A phenylalanine sat on a strand of the target, a LytTR family transcriptional regulator from Eubacteriales, forming a hydrophobic patch with a tyrosine and two valines, with glutamates close by. Against this surface lay a 67-residue minibinder. Every structure and binding effect described here was computed, and none was measured.

Target sequence: MKLRIEKGTEYTETEIIIHCLEVDERLNSLIAQIRMYDLTIPVKKEGRNYVLSTDSLYYFESVEEKTFAYQKAEVYECSLRLYELEERLAGTAFTRVGKACVLNTAVVEGVRPMLGGRLEALLENGERIVVSRHYVPAFKMKFGLGEREDV

Starting binder: GEEELEEFLARLEKFLRERGMEEKKVKAAAKIYRKHYERGSLHHFDKVVKILFSERDYEIIKEFMEQ

Co-folded model of the target and the binder:
């Protein structure tokens, strides 16, 4: 893969152009990482507002009509609802895994089958998230893109 | 493990009820605790309930957890 960087005062916006024969699984994974790097989510903790990069976030969860954003060890309140987060995170490694949960598949270390066609996703921090049966096909597509890079 | 969790939740619910917490909120607190226990994320429990519950109800939950 060849990388070219052109600098100049004539460039008013940063632009990424990918010239390729086709967008394969490897390239899709790279594009998803680029999108996550540029995306930020506004959150609140203890009366303070923060702007978090999505690559630092593990999952979002709706609990009692409030949305929580979870990092490795921290939790924040998020004003966006899950459907708004799905729209904002479209094309990233995030995917819905339950009625109330949106998970970053990039932080999943492995999976285990569960009863009823569900999966247990083991996260890098040791947390275990259940992927409900309805969401398993979409989850596998994104998890496989993040984990399987060979032909 | 499972028996210990059920005994803990029963004690939590009883304590919250005795302090006059609304039944809907008693069940919500127990459900949130169970979820984080099963997920291995109990370190999130305090922050989540602090946000979700009124200051009064949060202090009742915190009192139980600190025993």
């Amino acid at each position: 893969m060849k990388l070219r960087i052109e600098k100049g005062t004539e460039y008013t916006e940063t632009e990424i152009i990918i010239h390729c024969l086709e967008v394969d699984e490897r390239l899709n994974s790279l594009i998803a990482q680029i999108r996550m790097y540029d995306l930020t989510i506004p959150v609140k903790k203890e009366g303070r507002n923060y702007v978090l990069s999505t690559d630092s976030l593990y999952y979002f969860e709706s609990v009692e009509e409030k949305t929580f954003a979870y990092q490795k060890a921290e939790v924040y309140e998020c004003s966006l609802r899950l459907y708004e987060l799905e729209e904002r995170l479209a094309g990233t490694a995030f995917t819905r895994v339950g009625k109330a949960c949106v998970l970053n598949t990039a932080v999943v270390e492995g999976v285990r089958p569960m009863l009823g066609g569900r999966l247990e996703a083991l996260l890098e921090n040791g947390e275990r998230i259940v992927v409900s049966r309805h969401y398993v096909p979409a989850f596998k597509m994104k998890f496989g893109l993040g984990e399987r890079e060979d032909v | 493990g499972e028996e210990e969790l059920e005994e803990f939740l029963a004690r939590l619910e009883k304590f919250l009820r005795e302090r006059g917490m609304e039944e809907k909120k008693v069940k919500a607190a127990a459900k949130i605790y169970r979820k984080h226990y099963e997920r291995g994320s109990l370190h999130h429990f305090d922050k989540v309930v602090k946000i979700l519950f009124s200051e009064r109800d949060y202090e009742i939950i915190k009192e139980f957890m600190e025993q």

The binder made contact mainly through its second and third helices. From helix 2, Ile32 rested on target Val63, His36 met target Tyr70, and Lys35 and Arg39 paired with target Glu61. From helix 3, Val48, Ile51 and Leu52 gathered around target Phe68, while His44 and Lys47 added polar contacts. Each round modified the parent sequence, meaning the best design up to that point.

Round 1 combined p.His44Arg with p.Leu52Phe, and versus the parent sequence the variant was predicted to be the weaker binder. His44 had lain against target Tyr70 and Ala73 and hydrogen-bonded to Glu127. Arginine formed a salt bridge with that glutamate and bonded to the target backbone from Gln71 to Glu74, while Phe52 kept the leucine's partners. Although binder Arg39 lost target Tyr59, the interface looked richer overall, so the contacts did not explain the loss.

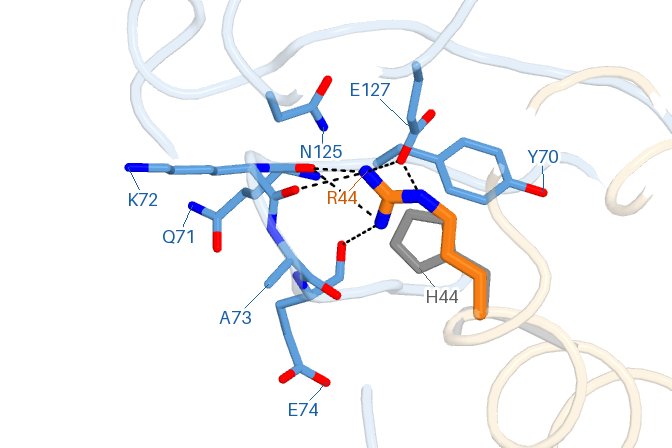
The p.His44Arg replacement, with the old side chain gray, the new one orange, and target residues including Tyr70, Ala73 and Glu127 blue. In every panel, a dashed line is a polar contact in that particular model; a bond that most other predictions lack is treated as absent in the text.

Once p.Val48Trp and p.Ile51Val were introduced in round 2, the design became a far weaker binder in the prediction. Val48 had sat on target Phe68 and Tyr70, and Ile51 on Phe68 and Glu77. The variant could not be placed reliably. Tryptophan may have been too bulky for this snug position, though shortening residue 51 could also have contributed.

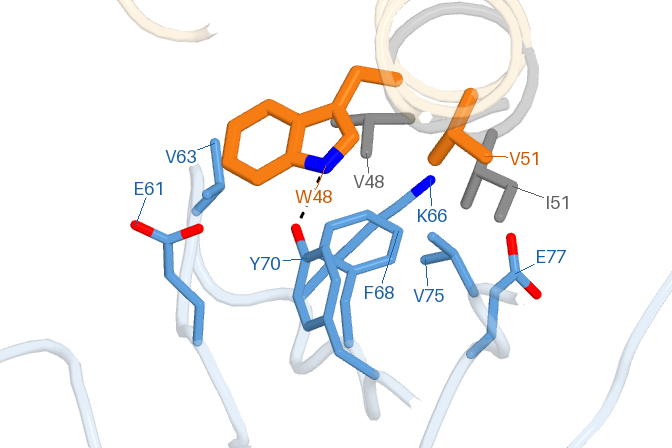
The p.Val48Trp and p.Ile51Val replacements beside target Phe68, Tyr70 and Glu77.

In round 3, the computed outcome of p.Ala28Pro with p.Leu52Arg was a large loss of binding. Ala28 had only grazed target Glu64, whereas Leu52 had nestled among target Val63, Glu64, Lys66 and Phe68. No trustworthy complex emerged. Proline could have disturbed helix 2, and arginine would have brought a charge onto the hydrophobic patch.

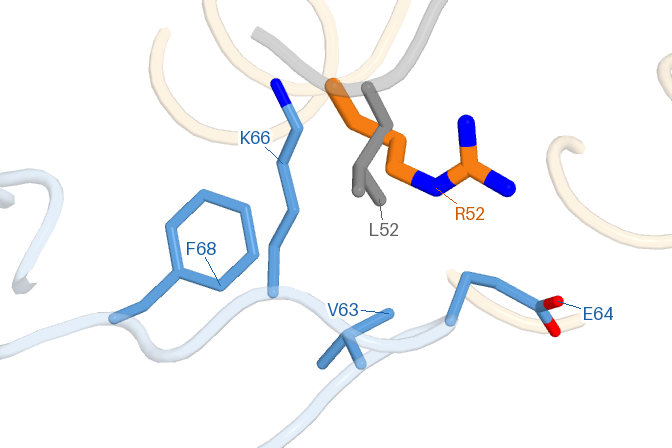
The p.Leu52Arg replacement among target Val63, Glu64, Lys66 and Phe68.

With p.Tyr37Asp and p.Leu52His made in round 4, the binder was expected to grip the target far more loosely than the parent sequence did. Its position became uncertain, leaving no new contacts to read. Tyr37 had scarcely reached target Arg128, so any cost there may have fallen on the binder's own fold. Histidine was plausibly too polar and flat for the leucine's seat.

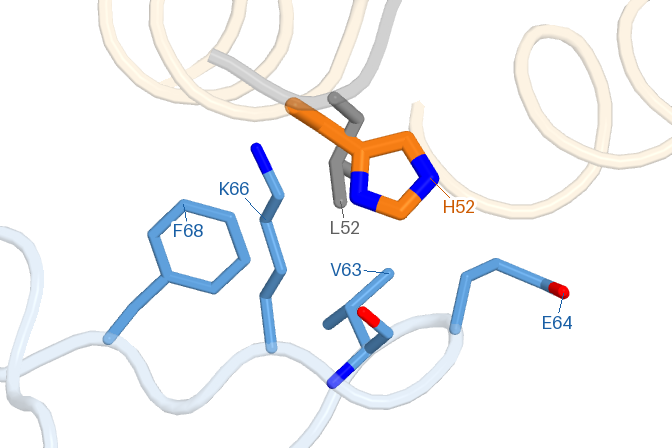
The p.Leu52His replacement with target Val63, Glu64, Lys66 and Phe68.

The round 5 variant, carrying p.Glu38Leu and p.Lys47Leu, was modelled as a weaker binder than the parent sequence. Residue 38 kept its hydrogen bond to target Arg128, since that came from the binder's backbone. Leu47 lay against target Lys45 and Val75, removing a close approach of like charges but also the salt bridge to target Glu74. Neither replacement could be blamed individually.

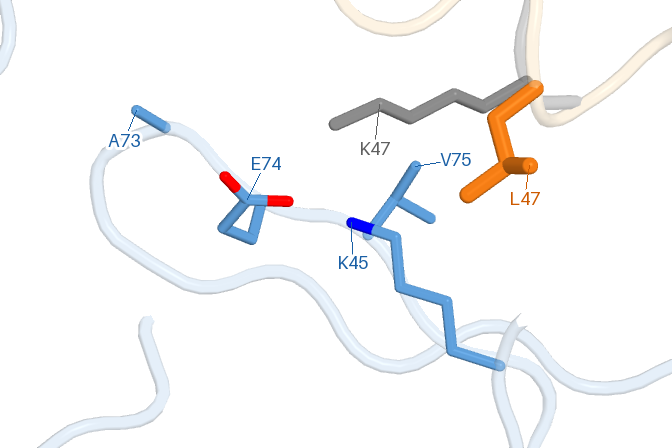
The p.Lys47Leu replacement near target Lys45, Glu74 and Val75.

When round 6 introduced p.Arg39Tyr and p.His43Arg, predicted binding became weaker. Arg39 had stretched across target Tyr59 and Ile129 and paired with Glu61. Tyrosine kept the backbone bond to target Arg128 but leaned on Arg128 and Val130 instead, and binder His36 lost target Tyr70. Residue 43, previously peripheral, gained a salt bridge to target Glu127 and a bond to the Asn125 backbone, which apparently did not compensate.

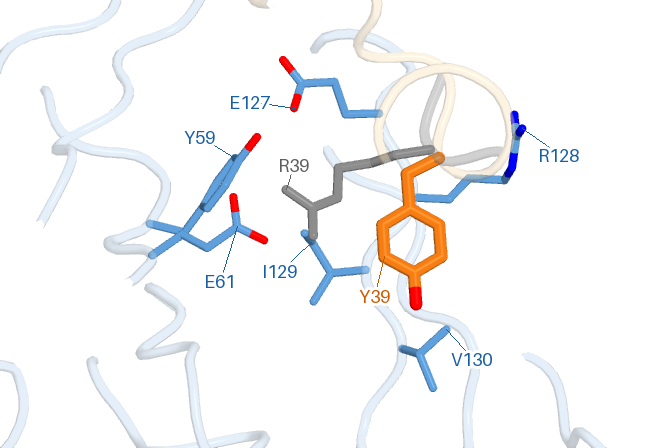
The p.Arg39Tyr replacement beside target Tyr59, Glu61, Arg128, Ile129 and Val130.

The outcome of p.Tyr37Leu in round 7 was no real change in computed binding. Leucine, like tyrosine, merely brushed target Arg128, suggesting that the aromatic ring at this helix 2 position offered the interface little. The starting design remained the parent sequence.

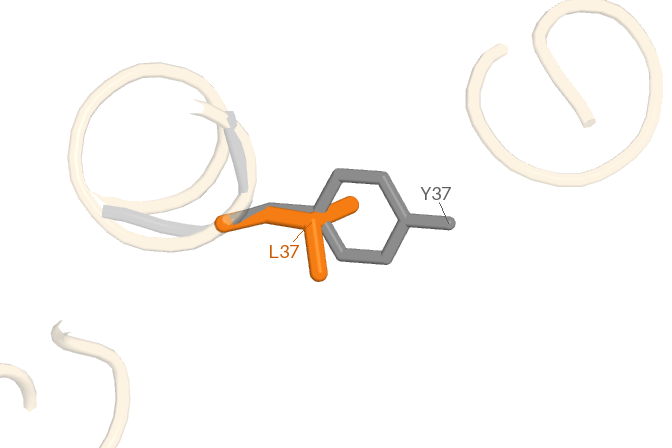
The p.Tyr37Leu replacement, with no target residue near enough to be drawn.

Once p.Gly40Tyr and p.Leu52Trp were made in round 8, the binder was predicted to hold the target far more loosely. No dependable binding geometry was found. Gly40, in the loop between the contacting helices, had only skimmed target Glu127 and Arg128, but it may have permitted a turn that tyrosine disfavored. Tryptophan, for its part, probably overfilled the space beside target Phe68.

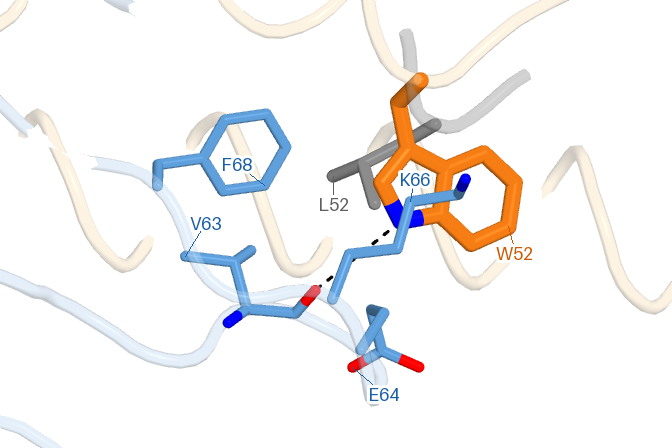
The p.Leu52Trp replacement among target Val63, Glu64, Lys66 and Phe68.

Round 9 tried p.Leu52Phe alone, and versus the parent sequence this was computed to be much the weaker binder. The ring still touched target Val63, Glu64 and Phe68 but no longer Lys66, a modest change for so large a penalty. Hydrophobicity alone seemed insufficient, with leucine's branched shape probably fitting better. The milder loss in round 1 suggested that Arg44 had offset some of the damage.

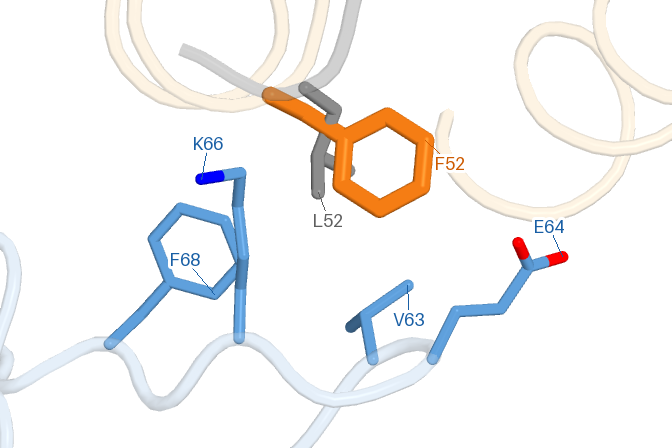
The p.Leu52Phe replacement with target Val63, Glu64, Lys66 and Phe68.

With p.Ala28Val and p.Leu42Val introduced in round 10, the design became a tighter binder in the model. On helix 2, the larger Val28 settled against target Glu64, which alanine had hardly reached. Residue 42, on helix 3, had no consistent target contact before or after, and binder Arg39 lost target Tyr59. The added packing was a plausible cause, but so was an internal adjustment around Val42. Both replacements entered the parent sequence.

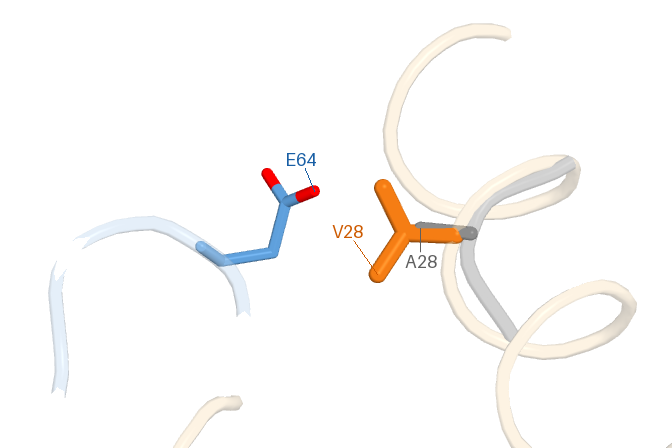
The p.Ala28Val replacement next to target Glu64.

In round 11, the predicted result of p.Ile32Val with p.Leu52Phe was a large loss of binding. The shortened residue 32 nearly let go of target Val63, and Phe52 left that valine too, lying on Glu64, Lys66 and Phe68. A new hydrogen bond from binder His36 to target Tyr70 did not rescue the design. Because phenylalanine had already been costly alone, the effect of Val32 remained uncertain.

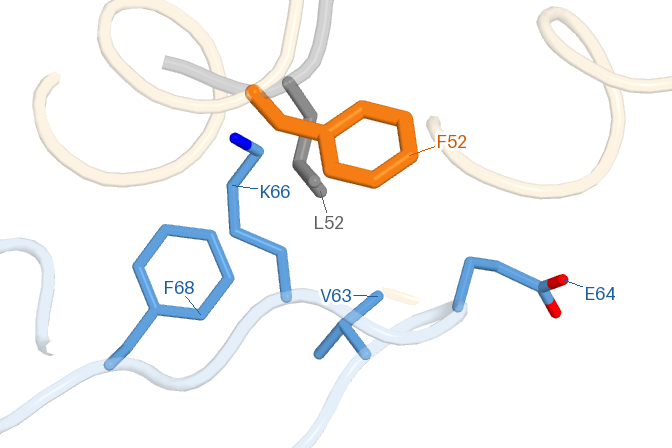
The p.Leu52Phe replacement beside target Val63, Glu64, Lys66 and Phe68.

After p.Glu38Asp and p.Val48Tyr were made in round 12, the expected grip was far looser than that of the parent sequence. Glu38 had been only marginally in touch with target Arg128 in this parent, while Val48 had pressed on target Phe68 and Tyr70. The variant found no convincing placement. As in round 2, crowding by an aromatic residue at 48 seemed likely, although neither round isolated it.

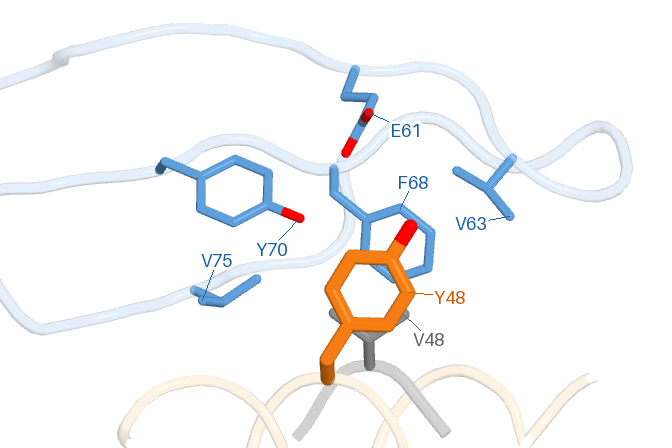
The p.Val48Tyr replacement near target Val63, Phe68, Tyr70 and Val75.

Versus the parent sequence, the p.His44Lys variant of round 13 was predicted to be the stronger binder. Lysine preserved the histidine's packing against target Tyr70, Ala73 and Val75, turned the hydrogen bond with Glu127 into a salt bridge, and bonded to the backbone of Gln71 and Lys72. Its chemistry seemed well matched, with a hydrocarbon stem for the nonpolar surface and a charged tip for the carboxylate and loop carbonyls. Lys44 was carried forward.

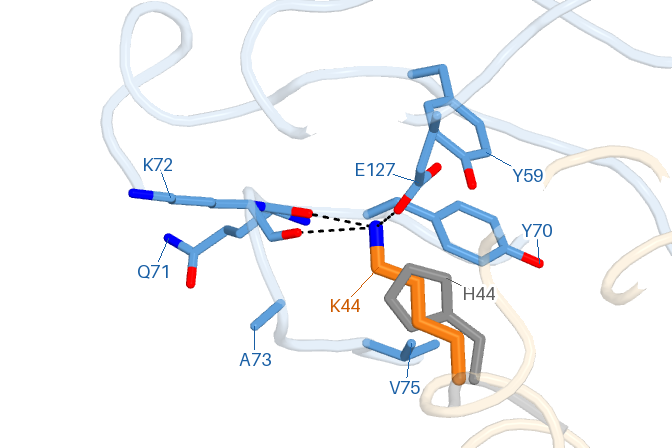
The p.His44Lys replacement among target Tyr70, Gln71, Lys72, Ala73, Val75 and Glu127.

Once round 14 introduced p.Lys44Asp, modelled binding became weaker. Aspartate still touched target Tyr70 and Val75, but it lost the bonds to the loop backbone and set a negative charge near target Glu127. This supported the inference that the position benefited from reach and positive charge, and lysine stayed.

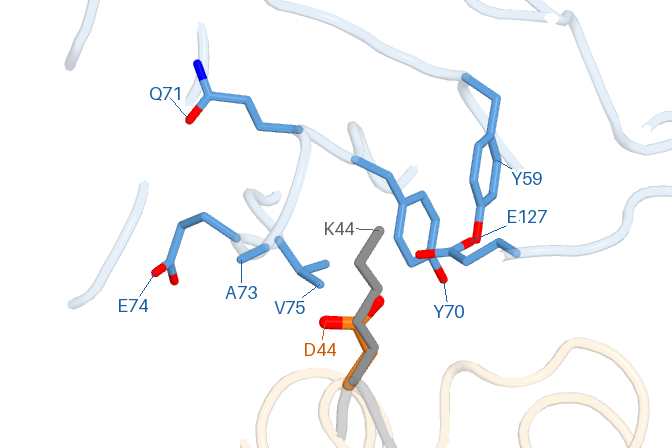
The p.Lys44Asp replacement with target Tyr70, Val75 and Glu127.

The computed outcome of p.Glu38Arg with p.Lys47Pro in round 15 was a gain in binding. Arg38 kept the backbone hydrogen bond to target Arg128, and Pro47 stayed on target Val75 while giving up the salt bridge to Glu74. The contacts did not account for the improvement, and proline within a helix is usually a liability. The bridge appeared dispensable, however, making its loss a doubtful explanation for round 5. Both replacements joined the parent sequence.

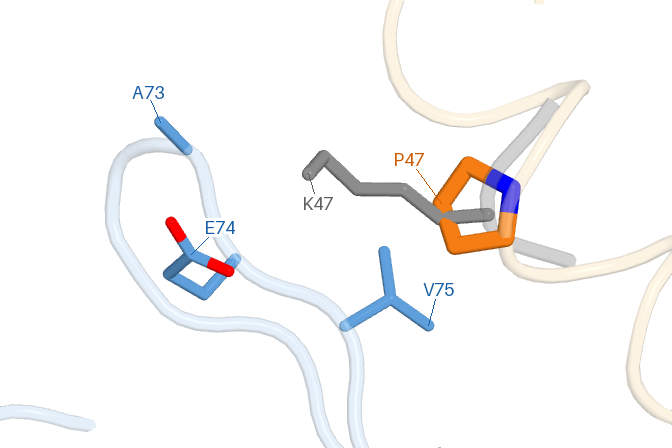
The p.Lys47Pro replacement beside target Ala73, Glu74 and Val75.

With p.Lys35Asn made in round 16, the binder was expected to grip about as tightly as the parent sequence. Lys35 had lain along target Glu61 and formed a salt bridge with it, whereas asparagine made no lasting contact. Binder Arg39 also paired with that glutamate, perhaps making the lysine redundant. The replacement was not kept.

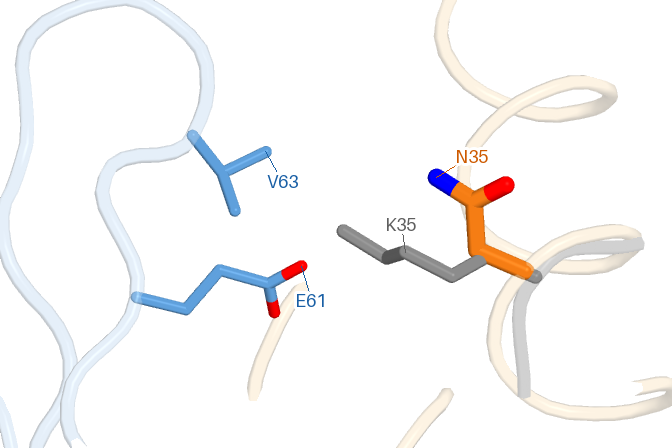
The p.Lys35Asn replacement near target Glu61 and Val63.

The best design was therefore that of round 15, carrying p.Ala28Val, p.Glu38Arg, p.Leu42Val, p.His44Lys and p.Lys47Pro. It was predicted to bind far better than the starting design, with a confidently modelled interface.

Final binder: GEEELEEFLARLEKFLRERGMEEKKVKVAAKIYRKHYRRGSVHKFDPVVKILFSERDYEIIKEFMEQ

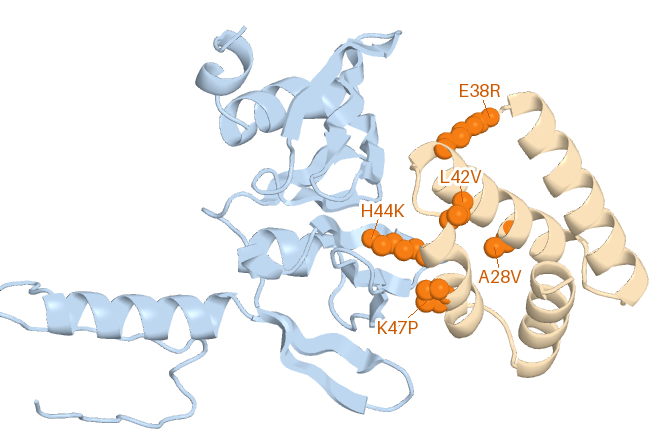
The whole final complex, with the target pale blue, the binder pale orange, and side chains that differ from the start as orange spheres.

Taken together, the predictions favored aliphatic side chains around target Phe68, supplied by binder Val48, Ile51 and Leu52, with Ile32 covering target Val63. Leucine at 52 had the firmest support, since phenylalanine alone was very costly and every variant that changed the position fared worse. At binder position 44 they favored lysine, which reached both target Glu127 and the neighboring loop backbone. Arg39 appeared worth keeping against target Glu61, whereas binder positions 35 and 37 tolerated the replacements tried. Val28 with Val42, and Arg38 with Pro47, were favored only as pairs. The predictions argued against aromatic bulk at 48 or 52 and an acidic residue at 44, and, less certainly, against polar or charged side chains at 52.